Substitutions in a minibinder against a Corallococcus DUF1440 protein

Our target is a DUF1440 domain-containing protein from Corallococcus. The site is largely helical, with a hydrophobic surface bordered by charged residues. The binder has 74 residues and makes contact mainly through its first and third helices. Every structure and binding effect here is computed rather than measured.

The target sequence: MIRWNRSLPFARPERGALLKDILIGAVGGALGTFAMNQAQALMAKLGESKQQDASPQQEPATEKAARKLAEPVGVHLEGEQKKRAGNAVHWSYGTLWGAIHGAMHERVPLAGRLFGVGFGLGLFLFGDELAVPVLGLAPPPQKVPVKTHLSALAAHLVYGTAAEGTYRVVRRALS

The starting design, our initial baseline: DPDALSASEISALALIRASIEFDNGESIVDTLEAGLEILKELAESPDEEDAITATTQYGVFEMLLEYAKKLDAQ

Structure prediction before any mutation:
């Protein structure tokens, strides 16, 4: 009798609780993306962000991702359509990772460590420094100036911090 | 105090406020400095989670404050 109680999940989230956490996480990701955009704009005014990509020869990773996603369905994005699609990819990416973070926050023990900073750092390392170059969306990281890496890291730490705090504020307000 | 805001919550509110100010063309130095002051206090909290969180998020605010001060000086 007593021992079988240890095999039952006690804090099993309801199906509605998972969806709620995902939606709260998505809100956090959207506000994190907003804060990240402003941090990038701040650094761009000082010439420390990816303003080296202002050259027409270097396509932003989000625009390249949008173009590559459109190719299998026969759509060839150029000019303003590509810029709008790249912006949509950017916001979708930040919102999606916020939703994933919300789903993991209460369910993965280490997901809570250094909330915000850890989330931002993890997304920077595994997204921008690994997955993005491996998918051919950006140059290899060893060919990118150190200042560009530091600016990207700062932007991702802003994203993670804003997303995490927003998640906690909203979750507290709805509990 | 169960109603007190955590380091993460204060950081996000300050960052979102600073983001709105920046979008409006306003200086964000005062908002970032206010956030830093609160995070300094929380870094010395007897609550280990708040202390660790505040310490890491303090670094984020220091980075942004450096940029914001440089921009204001231009």
């Amino acid at each position: 009798m007593i021992r079988w109680n240890r095999s039952l999940p006690f804090a099993r989230p309801e199906r509605g609780a998972l969806l709620k956490d995902i939606l709260i996480g998505a809100v956090g990701g959207a506000l994190g993306t907003f804060a990240m955009n402003q941090a990038q704009a701040l650094m761009a005014k000082l010439g420390e962000s990816k303003q080296q990509d202002a050259s027409p020869q270097q396509e932003p990773a989000t625009e390249k991702a949008a173009r590559k996603l459109a190719e299998p369905v026969g759509v060839h994005l150029e000019g303003e359509q590509k810029k709008r699609a790249g912006n949509a990819v950017h916001w979708s990416y930040g919102t999606l990772w916020g939703a994933i973070h919300g789903a993991m926050h209460e369910r993965v023990p280490l997901a809570g460590r250094l909330f915000g900073v850890g989330f931002g750092l993890g997304l920077f390392l595994f997204g921008d420094e690994l997955a993005v170059p491996v998918l051919g969306l950006a140059p290899p990281p060893q060919k990118v100036p150190v200042k560009t890496h530091l600016s990207a890291l700062a932007a991702h730490l802003v994203y993670g911090t804003a997303a995490e705090g927003t998640y906690r504020v909203v979750r507290r307000a709805l509990s | 105090d169960p109603d007190a805001l955590s380091a993460s919550e204060i950081s996000a509110l300050a960052l979102i406020r600073a983001s709105i100010e920046f979008d409006n063309g306003e200086s964000i130095v005062d908002t970032l400095e206010a956030g830093l002051e609160i995070l300094k206090e929380l870094a010395e909290s007897p609550d280990e989670e708040d202390a660790i969180t505040a310490t890491t998020q303090y670094g984020v605010f220091e980075m942004l404050l450096e940029y914001a001060k440089k921009l204001d000086a231009q």

We begin with L64E, which is predicted to be strongly damaging. Leu64, in the binder's third helix, rests against the target's Val158. With glutamate there, the model cannot place the binder reliably, probably because burying a charge against a hydrocarbon side chain is costly.

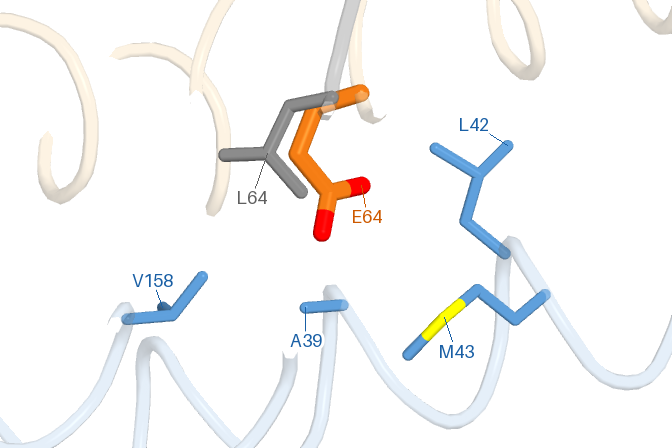
L64E near the target's Ala39, Leu42, Met43 and Val158, with the old side chain gray, the new one orange and target residues blue. These views use one predicted model apiece and draw its polar contacts as dashes; only those that persist from model to model count as bonds in the text.

The second trial, F22T/L71V, is heavily disfavored by the calculation. Phe22, in the binder's first helix, covers the target's Gln38, Ala41, Leu42 and Lys45, while Leu71, in the third, meets Leu42, Lys45 and Leu46. Both replacements are smaller, and no dependable complex emerges. Either could be responsible.

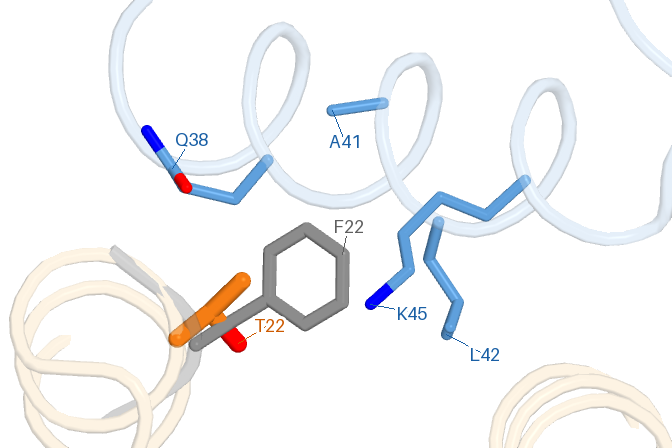
F22T beside the target's Gln38, Ala41, Leu42 and Lys45.

F22A, on its own, is predicted to be very damaging. A methyl group can hardly span the target surface that the ring covers, and this substitution alone leaves the binding mode uncertain.

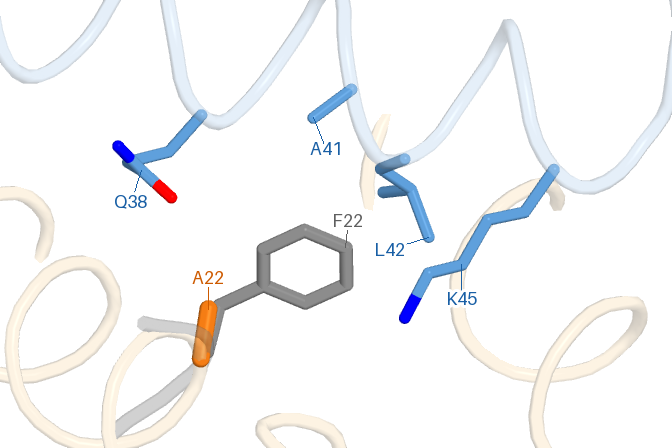
F22A, laid onto the earlier pose, with the target's Gln38, Ala41, Leu42 and Lys45.

Next comes E9Y/I28Y, which the calculation strongly disfavors. Glu9, in the binder's first helix, lies against the target's Arg168 and Val169 and forms a salt bridge with Arg172. Ile28, in the second, only grazes Leu42. Losing the charge pair might explain why the complex becomes uncertain, but so might crowding at position 28.

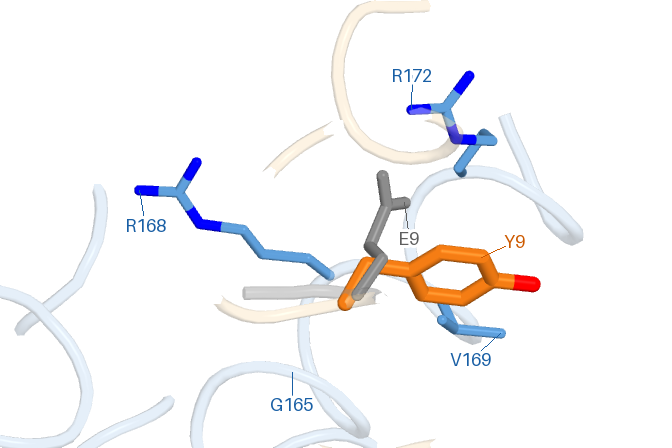
E9Y, overlaid on the earlier pose, near the target's Arg168, Val169 and Arg172.

L15V/L64I is predicted to be severely damaging. The binder's Leu15, in the first helix, contacts the target's Thr161 and Ala162, and its Leu64 contacts Val158. Both positions stay hydrophobic, yet no convincing arrangement is found. Side chains that branch next to the backbone may fit these helices poorly, though we cannot separate the two effects.

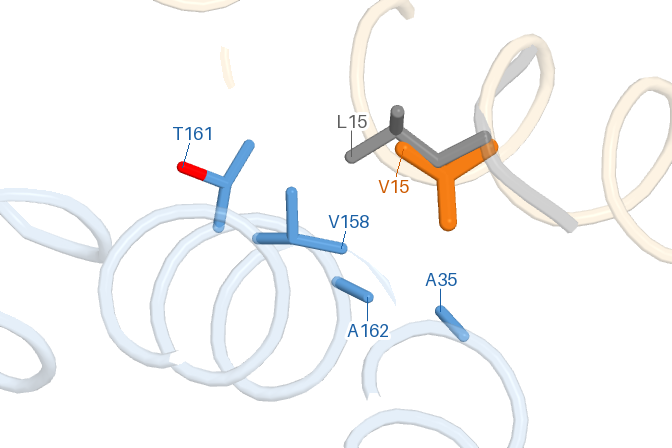
L15V, laid onto the earlier pose, among the target's Ala35, Val158, Thr161 and Ala162.

The calculation sharply disfavors F22L. Here we do have a complex to inspect: leucine keeps the contact with the target's Gln38 but loses Ala41, Leu42 and Lys45. Hydrophobicity alone seems insufficient without the ring's breadth and reach.

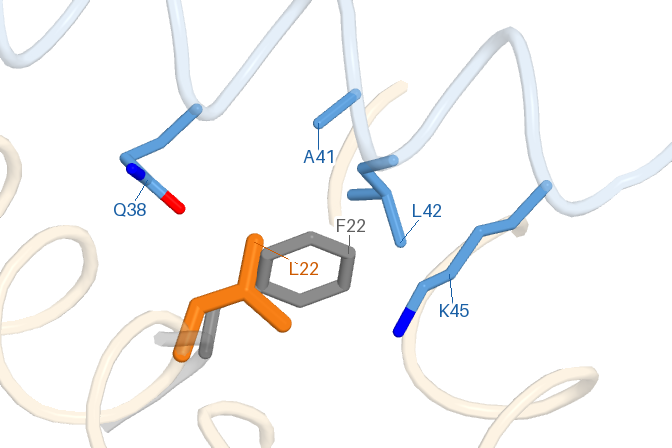
F22L with the target's Gln38, Ala41, Leu42 and Lys45.

With S8T/Y67I, the predicted effect is very damaging. Ser8, in the binder's first helix, brushes target residues including Phe115, Glu164 and Arg168. Tyr67, in the third, lies across Leu42, Met43 and Leu46. The variant has no reliable placement. Removing the ring is the bigger chemical change, but this pair cannot assign the blame.

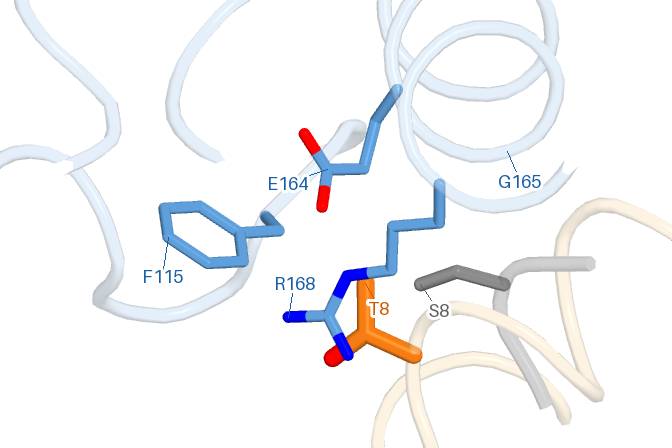
S8T, overlaid on the earlier pose, near the target's Phe115, Glu164, Gly165 and Arg168.

F22S/Y67I is strongly disfavored by the calculation. It removes both binder rings that meet the target's Leu42, and the model settles on no clear complex. Thinner cover over that hydrophobic stretch is a plausible cause.

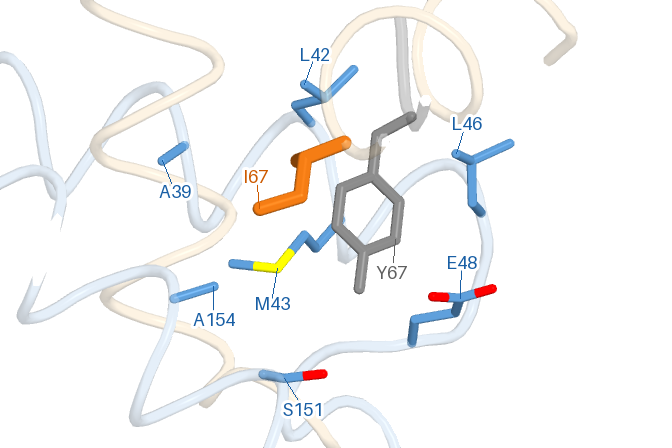
Y67I, laid onto the earlier pose, near the target's Leu42, Met43 and Leu46.

Now take L15A, which is predicted to be highly damaging. Alanine suits a helix well, yet the binder's position becomes uncertain. That suggests leucine's bulk is needed to fill the space against the target's Thr161 and Ala162.

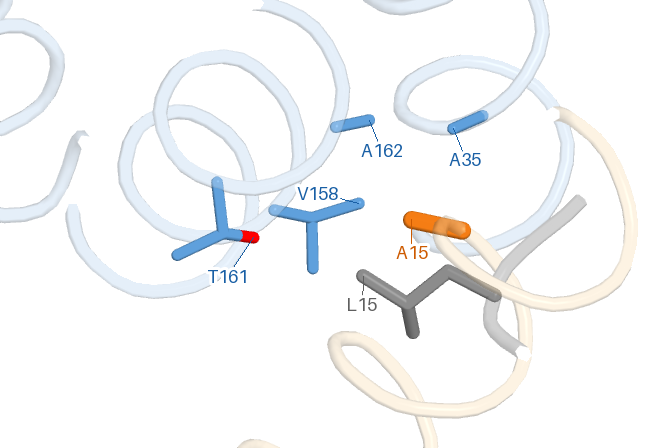
L15A among the target's Ala35, Val158, Thr161 and Ala162.

Then D23W is predicted to be advantageous. Asp23, in the binder's first helix, makes only a glancing contact with the target's Gln38, whereas tryptophan packs against Phe34. An aromatic partner for that ring probably buries more nonpolar surface than a short acid can. We carry Trp23 forward in the new baseline.

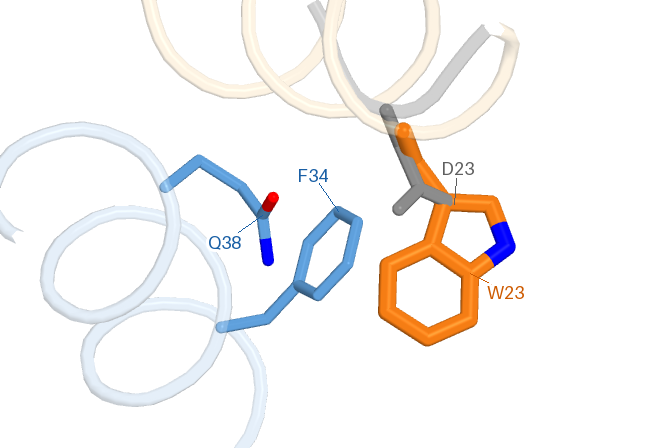
D23W beside the target's Phe34 and Gln38.

Against this baseline, E9Y/S19N is heavily disfavored by the calculation. The binder's Glu9 gives up the charge that pairs with the target's Arg172. Ser19, tucked against Phe34 and Gln38 from the binder's first helix, becomes a larger amide. No trustworthy complex results, and lost charge or crowding could each account for it.

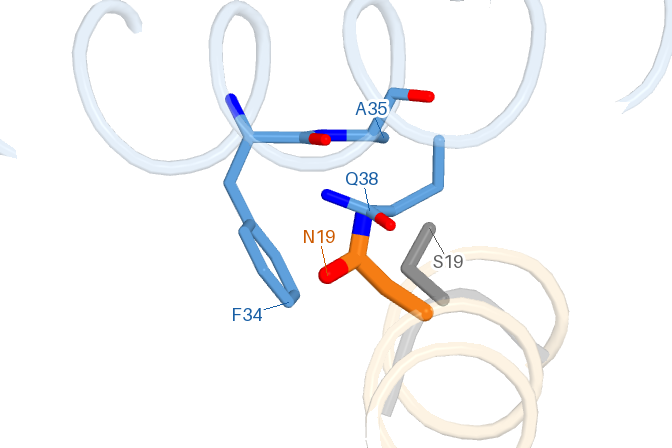
S19N, overlaid on the earlier pose, with the target's Phe34, Ala35 and Gln38.

E48P/Y67K is predicted to be severely damaging. The binder's Glu48 has no lasting contact with the target, although proline could disturb the third helix. Lysine at 67 brings a charge where tyrosine meets the target's Leu42, Met43 and Leu46. Either change might explain the uncertain placement.

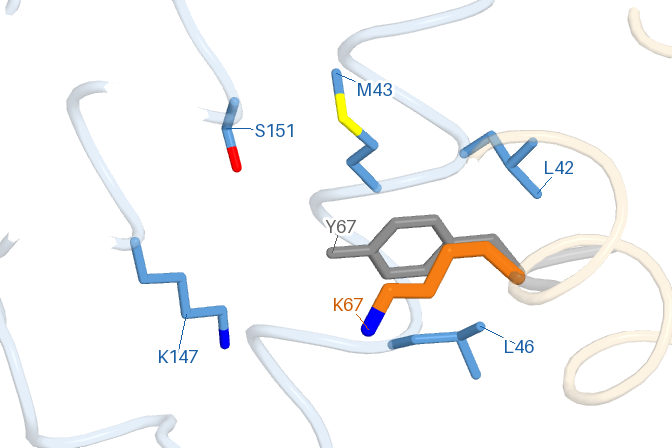
Y67K, laid onto the earlier pose, near the target's Leu42, Met43 and Leu46.

The calculation strongly disfavors S19E/E49V. Glutamate at 19 puts bulk and charge beside the target's Phe34 and Gln38. Glu49, in the binder's third helix, has a salt bridge with Arg168 but also sits near the like-charged Glu164, and valine gives up both attraction and repulsion. With no reliable complex, we cannot weigh these effects.

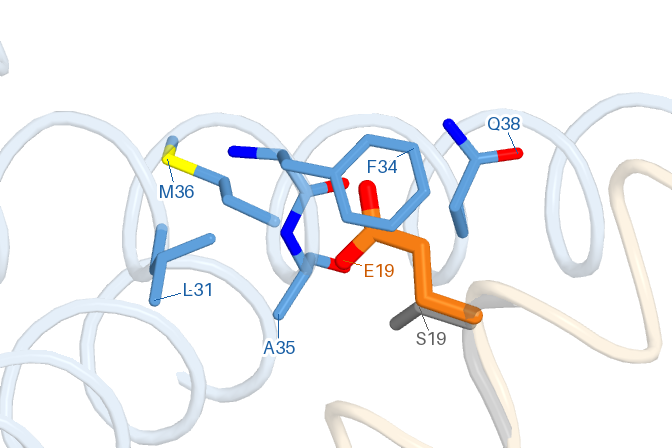
S19E, overlaid on the earlier pose, near the target's Leu31, Phe34, Ala35 and Gln38.

Y67I alone is predicted to be very damaging. So this substitution is enough to leave the binding mode unresolved, even with Trp23 present. Isoleucine is hydrophobic, but probably cannot spread over the target's Leu42, Met43 and Leu46 as tyrosine does.

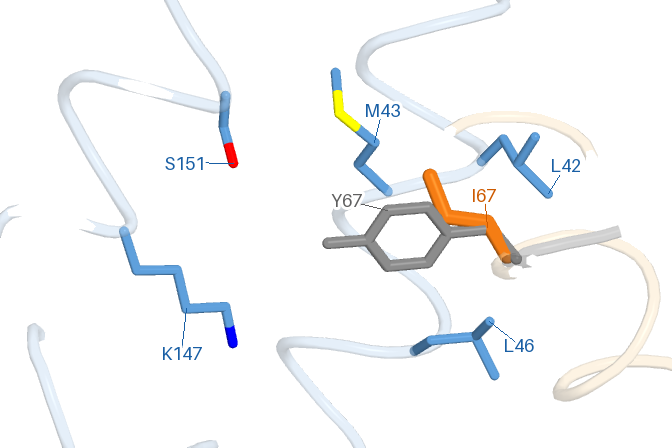
Y67I, laid onto the earlier pose, with the target's Leu42, Met43 and Leu46.

Q57M/A68G is favored by the calculation. In the baseline, Gln57 of the binder's third helix hydrogen bonds to the target's Thr161 and the backbone of Leu157. Methionine gives up those bonds, keeps packing against Thr161, and adds packing with Val117 and Leu157. Position 68 only skims Leu42, as alanine or glycine, and the binder's Ser6 gains a hydrogen bond to Arg168. A flexible nonpolar chain plausibly suits this mostly hydrophobic patch, but neither substitution is tested alone. Both are carried forward.

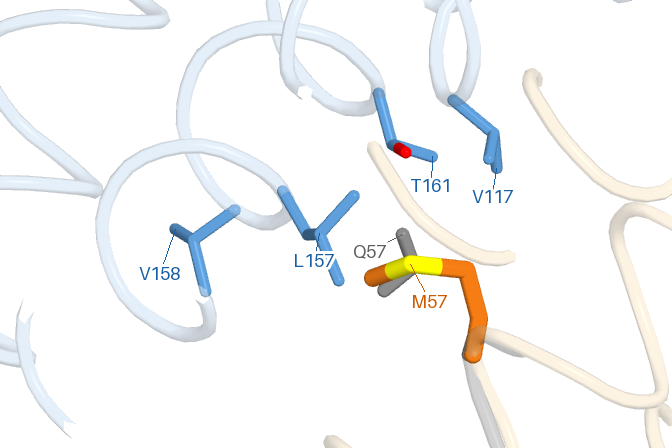
Q57M among the target's Val117, Leu157, Val158 and Thr161.

The best design overall therefore carries D23W/Q57M/A68G. The calculation favors it over the start by a wide margin and models its interface with confidence.

Its sequence: DPDALSASEISALALIRASIEFWNGESIVDTLEAGLEILKELAESPDEEDAITATTMYGVFEMLLEYGKKLDAQ

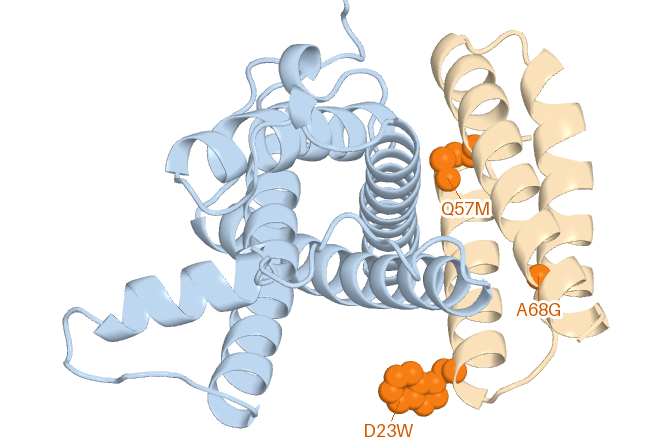
The final complex, with the target pale blue, the binder pale orange and side chains that differ from the start as orange spheres.

So what does this target want? The predictions favor broad aromatic side chains along its helix from Phe34 to Leu46: the binder's Trp23 against Phe34, Phe22 over Gln38, Ala41 and Leu42, and Tyr67 across Leu42, Met43 and Leu46. They also favor leucine at binder positions 15 and 64, near the target's Val158.

With less certainty, since the evidence comes from paired substitutions, they favor methionine at binder position 57, a small residue at 19, and glutamates at 9 and 49 facing the target's Arg172 and Arg168.

The calculations argue against shrinking the binder's Leu15, placing an acid at 64, or trading the rings at 22 and 67 for smaller side chains, even hydrophobic ones.